The target was a bacterial glyoxalase. Its binding site was a largely hydrophobic patch bordered by loops and charged side chains.

Target sequence: MKRVGVVLSGCGVYDGAEIHESVITLLALARQGAQAVCFAPDKNQSEVINHLTGEPMAETRNILIEAARIARGAIQPLSEAKADELDALIVPGGFGAAKNLSSFASQGSECHVDVSLQALAQQMHAAGKPLGFICIAPALLPKIFDFPLRLTIGTDIDTAEAIEEMGGEHVPCPVDDIVVDEENKVVTTPAYMLAEDIAQAATGIEKLVERVLVLAS

Starting minibinder, 90 residues: SEEDEYERRLYRVEPSTPNPAYNLLLLEILLNAFARRFGIDDELRQELLRELYRYFGGRGPEDFRAAIKSFWEKVRRKYREWRRRRGFRR

Folding the sequences together gives this model.
Amino acid sequence: MKRVGVVLSGCGVYDGAEIHESVITLLALARQGAQAVCFAPDKNQSEVINHLTGEPMAETRNILIEAARIARGAIQPLSEAKADELDALIVPGGFGAAKNLSSFASQGSECHVDVSLQALAQQMHAAGKPLGFICIAPALLPKIFDFPLRLTIGTDIDTAEAIEEMGGEHVPCPVDDIVVDEENKVVTTPAYMLAEDIAQAATGIEKLVERVLVLAS
Amino acid sequence: SEEDEYERRLYRVEPSTPNPAYNLLLLEILLNAFARRFGIDDELRQELLRELYRYFGGRGPEDFRAAIKSFWEKVRRKYREWRRRRGFRR
């Protein structure tokens, strides 16, 4: 049984992990006989957003506690993740990828990535293990790794330019497909960067999970 | 001009993007890039972000391009007012 780390950046598209993408990932893993091992940073999230209005709220919330809502309590601090206990790593999108796991939303091409995520991803890659990044999360890859990677966030020109500025090799990708860097075993898909509904988001994410599990064999 | 270039980048965010949340994220990234390029302080940046969320948060605007135009006009006005006040702080 493959053990796949799933890094959740909170709970909710505007201020954490994208719930649809996270649940589709977990469902696809379970259907393929893999075990999801969920992780999240144990720190305050960048902001709290009223999902009915899109407006910031005067609250504080912990990323790990919020992500536990998705994982049904089966989740660990990201700082405790160990690459030698995992066969693959998947990072769903959501604003939390650009605000909690990194500073990409505020700093663009000059962003930094959460040190625990960066270390874990680097260790997984060094061990020859595959990585999957979904939606906006692929934008973090050029800051995690210092070599060119083939990756996608769909078709947004300004985001693609930021990726290229950071040294990544952006490949435009339709909503229902994936981009695979075969040499580096990195799989990416646009999901809600392009998806009109949950079914469209699911098609690419299911392909990503399938390919990640193939590469983990 | 550099302001005109930024305006053109705002209009490049696709109005047919089916997920209003990601339109908001892309516009926020562009606003933060504007703030860095033009040396805008955090107080004004946060004020502009509140305006962005007012225009594009939740379900988003009914007329995306009209909202971009109105938002950009407000950003330009607030930026120019901020510059005048900063220029007199000696």

The binder's second helix lay across target Tyr14, Phe95, Ile136 and Tyr192. Its first helix faced target Asp158, and its third reached target Glu47 and Lys99. Every structure and binding effect described here was computed, not measured. Each mutant was built on the best design so far, called the reference, and compared with it.

## Mutant 1

Leu25 to Asp with Arg36 to Tyr scored far below the starting design. Binder Leu25 had rested against target Phe95 and Ile136, while binder Arg36 had hydrogen-bonded to the backbone of target Ser106. The mutant could not be placed reliably, so the cost of burying a charge is only a possible explanation.

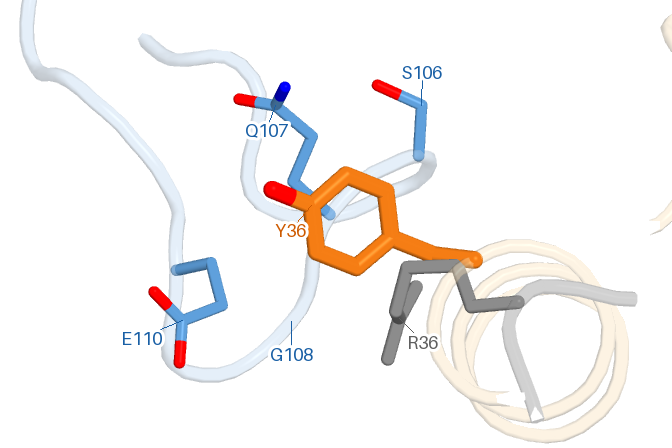
Arg36 to Tyr beside target Ser106 and Gln107, with the old side chain gray, the new one orange and target residues blue. Throughout, dashed lines are the polar contacts of just the one model drawn; some don't hold up in repeat predictions, and the text doesn't count them.

## Mutant 2

Pairing Leu25 to Asp with Leu30 to Val gave a much poorer predicted binder. Asp25 formed a salt bridge with target Lys99 but lost target Ile136, and the shorter Val30 only grazed target Asp158. The new bridge probably could not repay the lost hydrophobic packing, though either edit may have contributed.

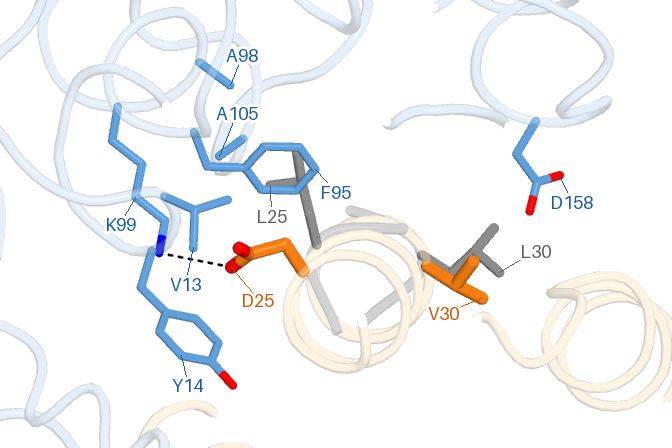
Leu25 to Asp and Leu30 to Val, with target Phe95, Lys99 and Asp158.

## Mutant 3

Tyr22 to Met with Leu48 to Met scored above the reference, and both edits were carried forward. Met22 kept the tyrosine's contacts with target Phe95, Tyr192 and Met193 but gave up others, including a hydrogen bond to the backbone of target Gly94. A flexible side chain may have fitted this pocket more easily. Binder position 48 had no lasting target contact, but its share was not isolated.

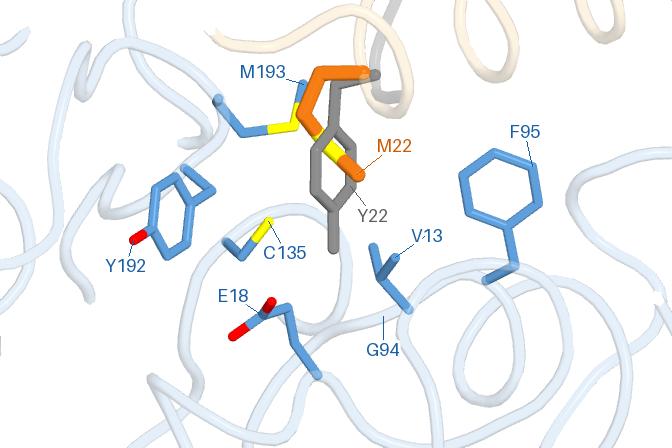
Tyr22 to Met among target Phe95, Tyr192 and Met193.

## Mutant 4

Pro15 to Glu made a better predicted binder and was kept. Neither side chain engaged the target steadily. Nearby, however, binder Ser16 gained a hydrogen bond to target Asp156, and binder Thr17 one to the backbone of target Met193, while binder Arg12 lost its salt bridge to target Glu161. Removing proline near the end of the first helix perhaps let this stretch settle against the target.

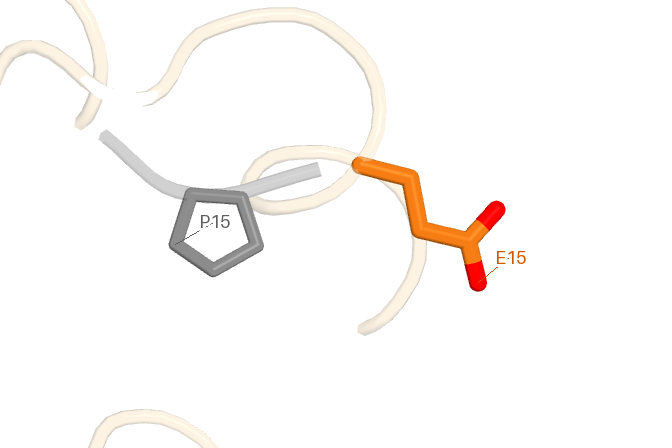
Pro15 to Glu, with the old binder overlaid on the new pose and no target residue close enough to draw.

## Mutant 5

Together, Arg12 to His, Leu25 to Asp and Arg36 to Glu scored far below the reference. No dependable pose emerged. The original residues had supplied a salt bridge to target Asp158, packing against target Phe95 and Ile136, and a hydrogen bond to target Ser106. Asp25 had now accompanied a large drop with different partner edits, making it the likeliest cause.

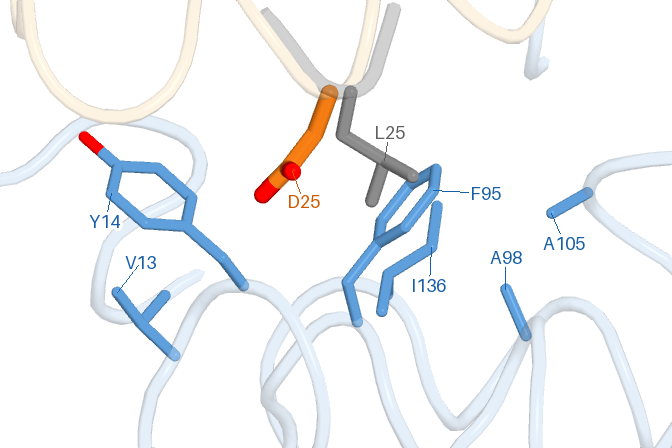
Leu25 to Asp near target Phe95, Ala98 and Ile136.

## Mutant 6

Arg9 to Phe, Ala21 to Gly and Arg36 to Asn yielded a poorer predicted binder. Phe9 still touched target Asp158 but could not form arginine's salt bridge. Gly21 lacked the methyl group that had nestled against target Val13 and Tyr14, and it may also have loosened the helix. Asn36 preserved the hydrogen bond to target Ser106 but lost target Gln107. Any of these losses could have mattered.

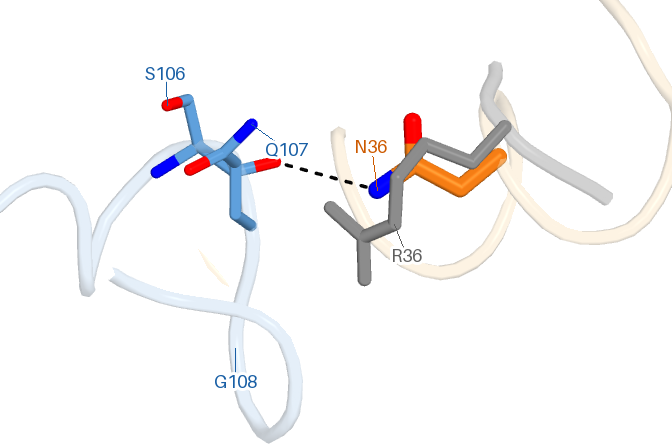
Arg36 to Asn beside target Ser106, Gln107 and Gly108.

## Mutant 7

With Ala21 to Lys, Met22 to Gln and Leu25 to Met, the design scored below the reference. Binder positions 21 and 25 kept their partners, whereas Gln22 retained target Tyr192 but lost target Phe95, Cys135 and Met193. A polar amide plausibly suited that greasy pocket less well. Hydrogen bonds from binder Tyr53 to target Lys99 and from binder Gly58 to target Tyr14 also disappeared.

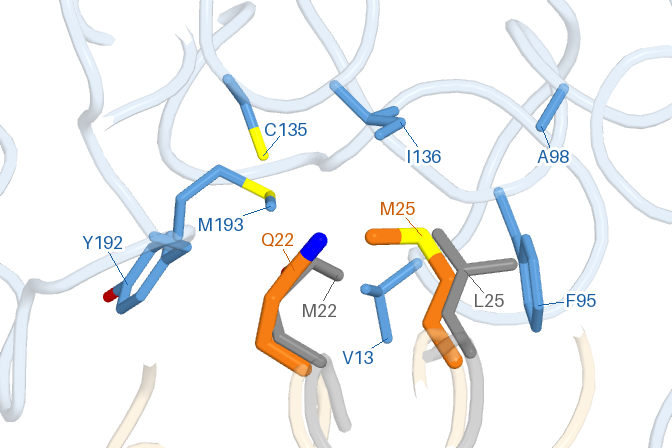
Met22 to Gln and Leu25 to Met, with target Phe95, Ile136 and Tyr192.

## Mutant 8

Tyr53 to Arg, Ile68 to Val and Lys78 to Leu scored about level with the reference and were not kept. Tyr53 had hydrogen-bonded to target Glu47 and Lys99, while Arg53 lay against target Glu55 and Pro56. Those bonds therefore seemed dispensable, or their loss was offset. The other edits sat in the fourth helix, off the interface.

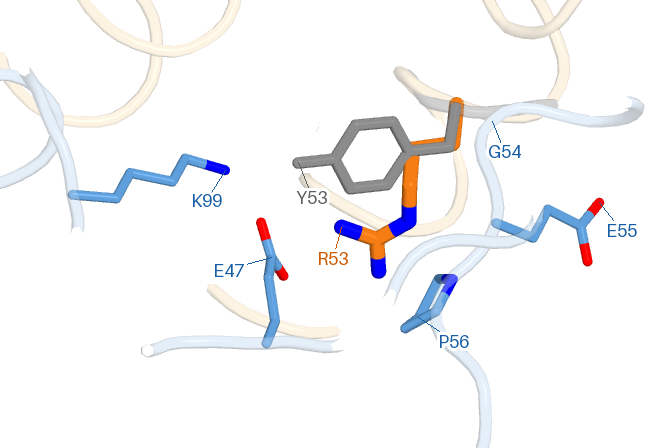
Tyr53 to Arg near target Glu47, Glu55, Pro56 and Lys99.

## Mutant 9

Combining Arg9 to Phe with Glu28 to Arg produced a far poorer predicted binder. Binder Glu28 had paired with target Lys99 while sitting near the like-charged target Glu47. Arg28 reversed this, pairing with the glutamate and crowding the lysine. Phe9 lost the salt bridge to target Asp158, and binder Ser16 let go of target Asp156, so a loosened first helix may have contributed.

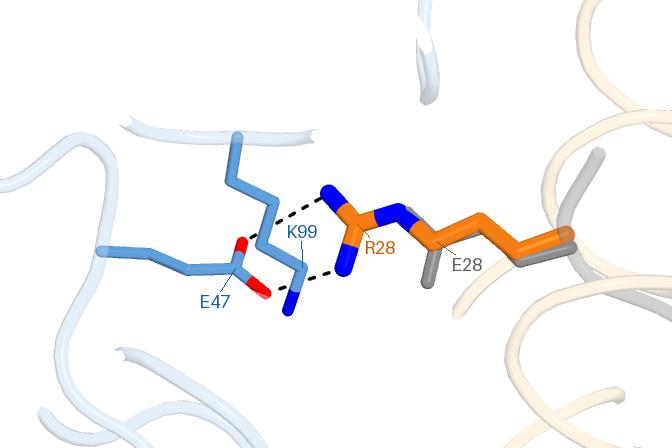
Glu28 to Arg with target Glu47 and Lys99.

## Mutant 10

Glu28 to Leu, Asn32 to Tyr and Gly57 to Met scored far below the reference. The edits removed the side chains that had bonded to target Lys99 and the backbone of target Ala105, and added bulk in a loop skimming target Thr53 and Gly54. The resulting pose was too uncertain to show which change mattered.

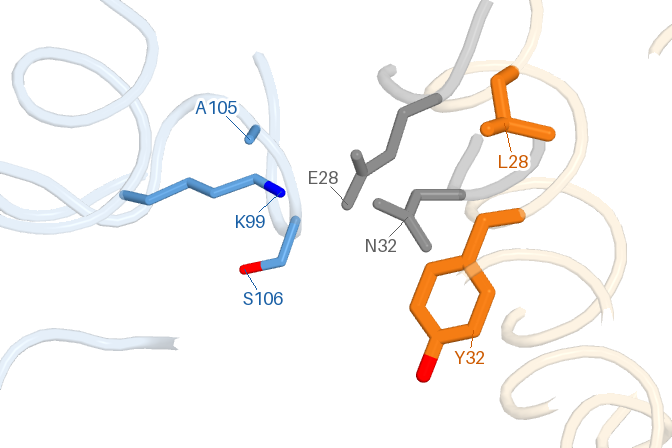
Asn32 to Tyr and Glu28 to Leu, overlaid on the earlier pose, near target Lys99, Ala105 and Ser106.

## Mutant 11

Phe64 to Tyr left predicted binding essentially unchanged, and the reference stood. Neither ring, in the binder's fourth helix, made steady contact with the target. Binder Leu25 picked up target Ala98 without evident benefit.

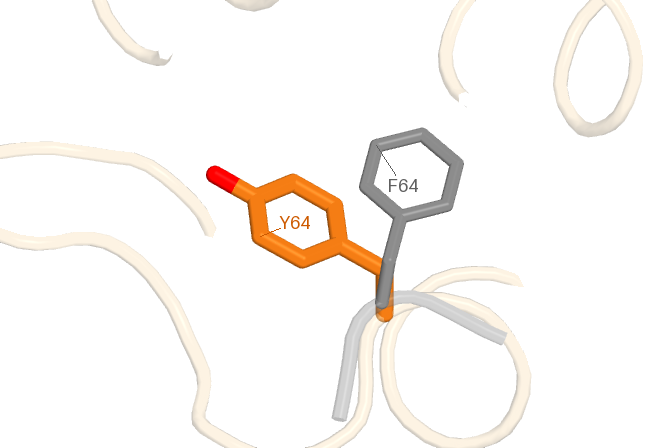
Phe64 to Tyr, with no target residue near enough to draw.

## Mutant 12

Met22 to Ile was neither a better nor a poorer predicted binder and was set aside. The branched side chain kept target Tyr192 and Met193 but no longer reached target Phe95 or Cys135. The pocket apparently accepted more than one hydrophobic shape.

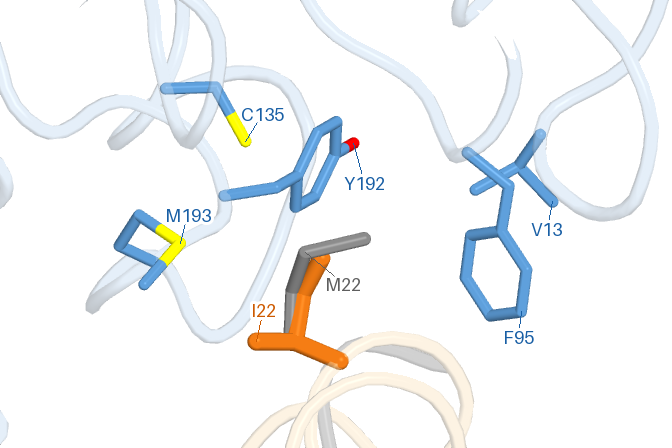
Met22 to Ile among target Phe95, Cys135, Tyr192 and Met193.

## Mutant 13

Asn19 to Ser, Ile29 to Val and Gly57 to Ile scored much like the reference, which stayed in place. Ser19 gained a hydrogen bond to the backbone of target Tyr192, Val29 preserved the packing against target Phe104 and Ala105, and Ile57 leaned on target Tyr14, Thr53 and Gly54. The added contacts brought no net predicted gain.

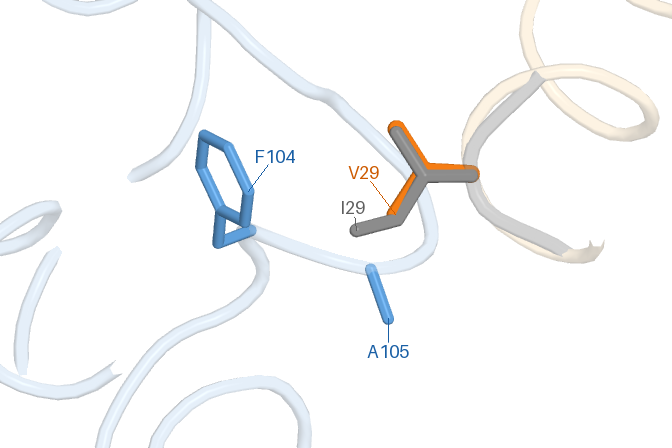
Ile29 to Val beside target Phe104 and Ala105.

## Mutant 14

Leu25 to Val, Glu28 to Leu and Gly57 to Ala made a much poorer predicted binder. Leu28 exchanged the salt bridge to target Lys99 for contact with target Phe95 and Phe104. Val25 still met target Phe95 and Ile136, and Ala57 brushed target Gly54. The whole binder shifted, suggesting that the salt bridge, the longer leucine at 25, or both had helped position the second helix.

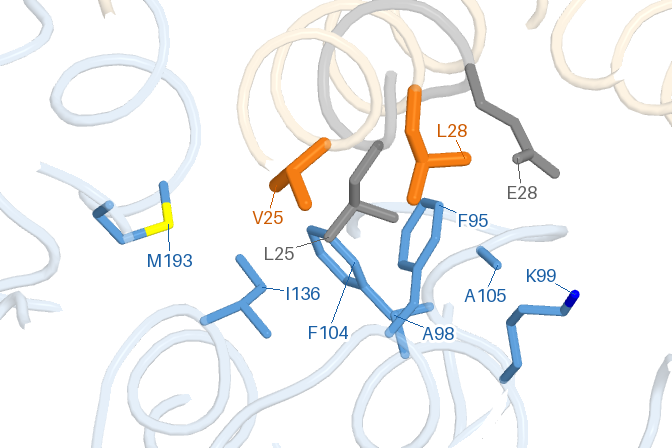
Leu25 to Val and Glu28 to Leu, with target Phe95, Lys99, Phe104 and Ile136.

## Mutant 15

Tyr11 to Leu, Phe38 to Met and Tyr55 to Arg scored above the reference and were all kept. None of these positions, spread over the first three helices, contacted the target steadily before or after. Elsewhere, binder Thr17, Met22 and Leu25 gained packing with target Met193, Ile136 and Ala98, respectively, while binder Arg12 lost target Ile157. A subtle adjustment of the fold is possible, but the contacts did not establish a cause.

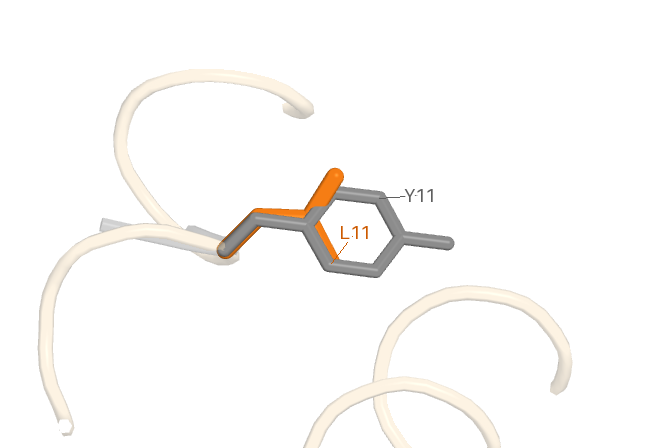
Tyr11 to Leu, with no target residue within drawing range.

## What the predictions favor

Mutant 15 was the best design overall and scored far above the start. It carried Tyr11 to Leu, Pro15 to Glu, Tyr22 to Met, Phe38 to Met, Leu48 to Met and Tyr55 to Arg, and its interface was predicted with confidence.

Final sequence: SEEDEYERRLLRVEESTPNPAMNLLLLEILLNAFARRMGIDDELRQEMLRELYRRFGGRGPEDFRAAIKSFWEKVRRKYREWRRRRGFRR

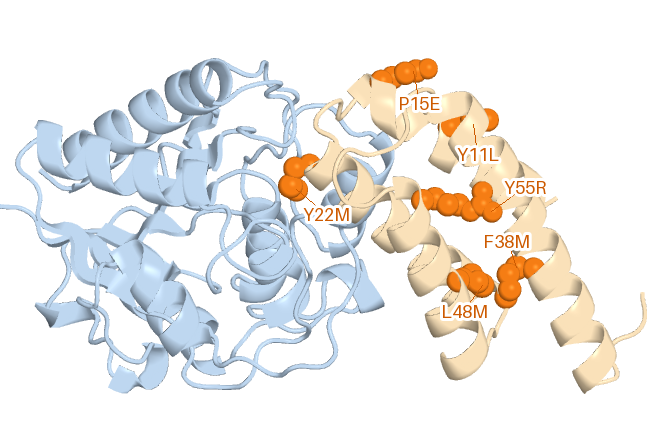
The final complex, with the target pale blue, the binder pale orange and side chains that differ from the start as orange spheres.

The predictions favor a hydrophobic face on the binder's second helix: alanine at 21 against target Val13 and Tyr14, methionine or isoleucine at 22 by target Tyr192, leucine at 25 on target Phe95 and Ile136, and isoleucine or valine at 29 on target Phe104.

Around that face, they favor matched polar groups: binder Arg9 and Arg12 with target Asp158, binder Glu28 with target Lys99, and hydrogen-bond donors at binder 32 and 36 for the backbone of target Ala105 and Ser106. Glutamate is preferred to proline at binder 15, the only improvement traced to a single edit, which shows that positions without direct contacts deserve attention.

They argue against aspartate at binder 25 and against replacing Glu28, and more tentatively against glycine at 21, glutamine at 22 and phenylalanine at 9. All of those edits were tested only alongside others, so their individual costs remain inferences.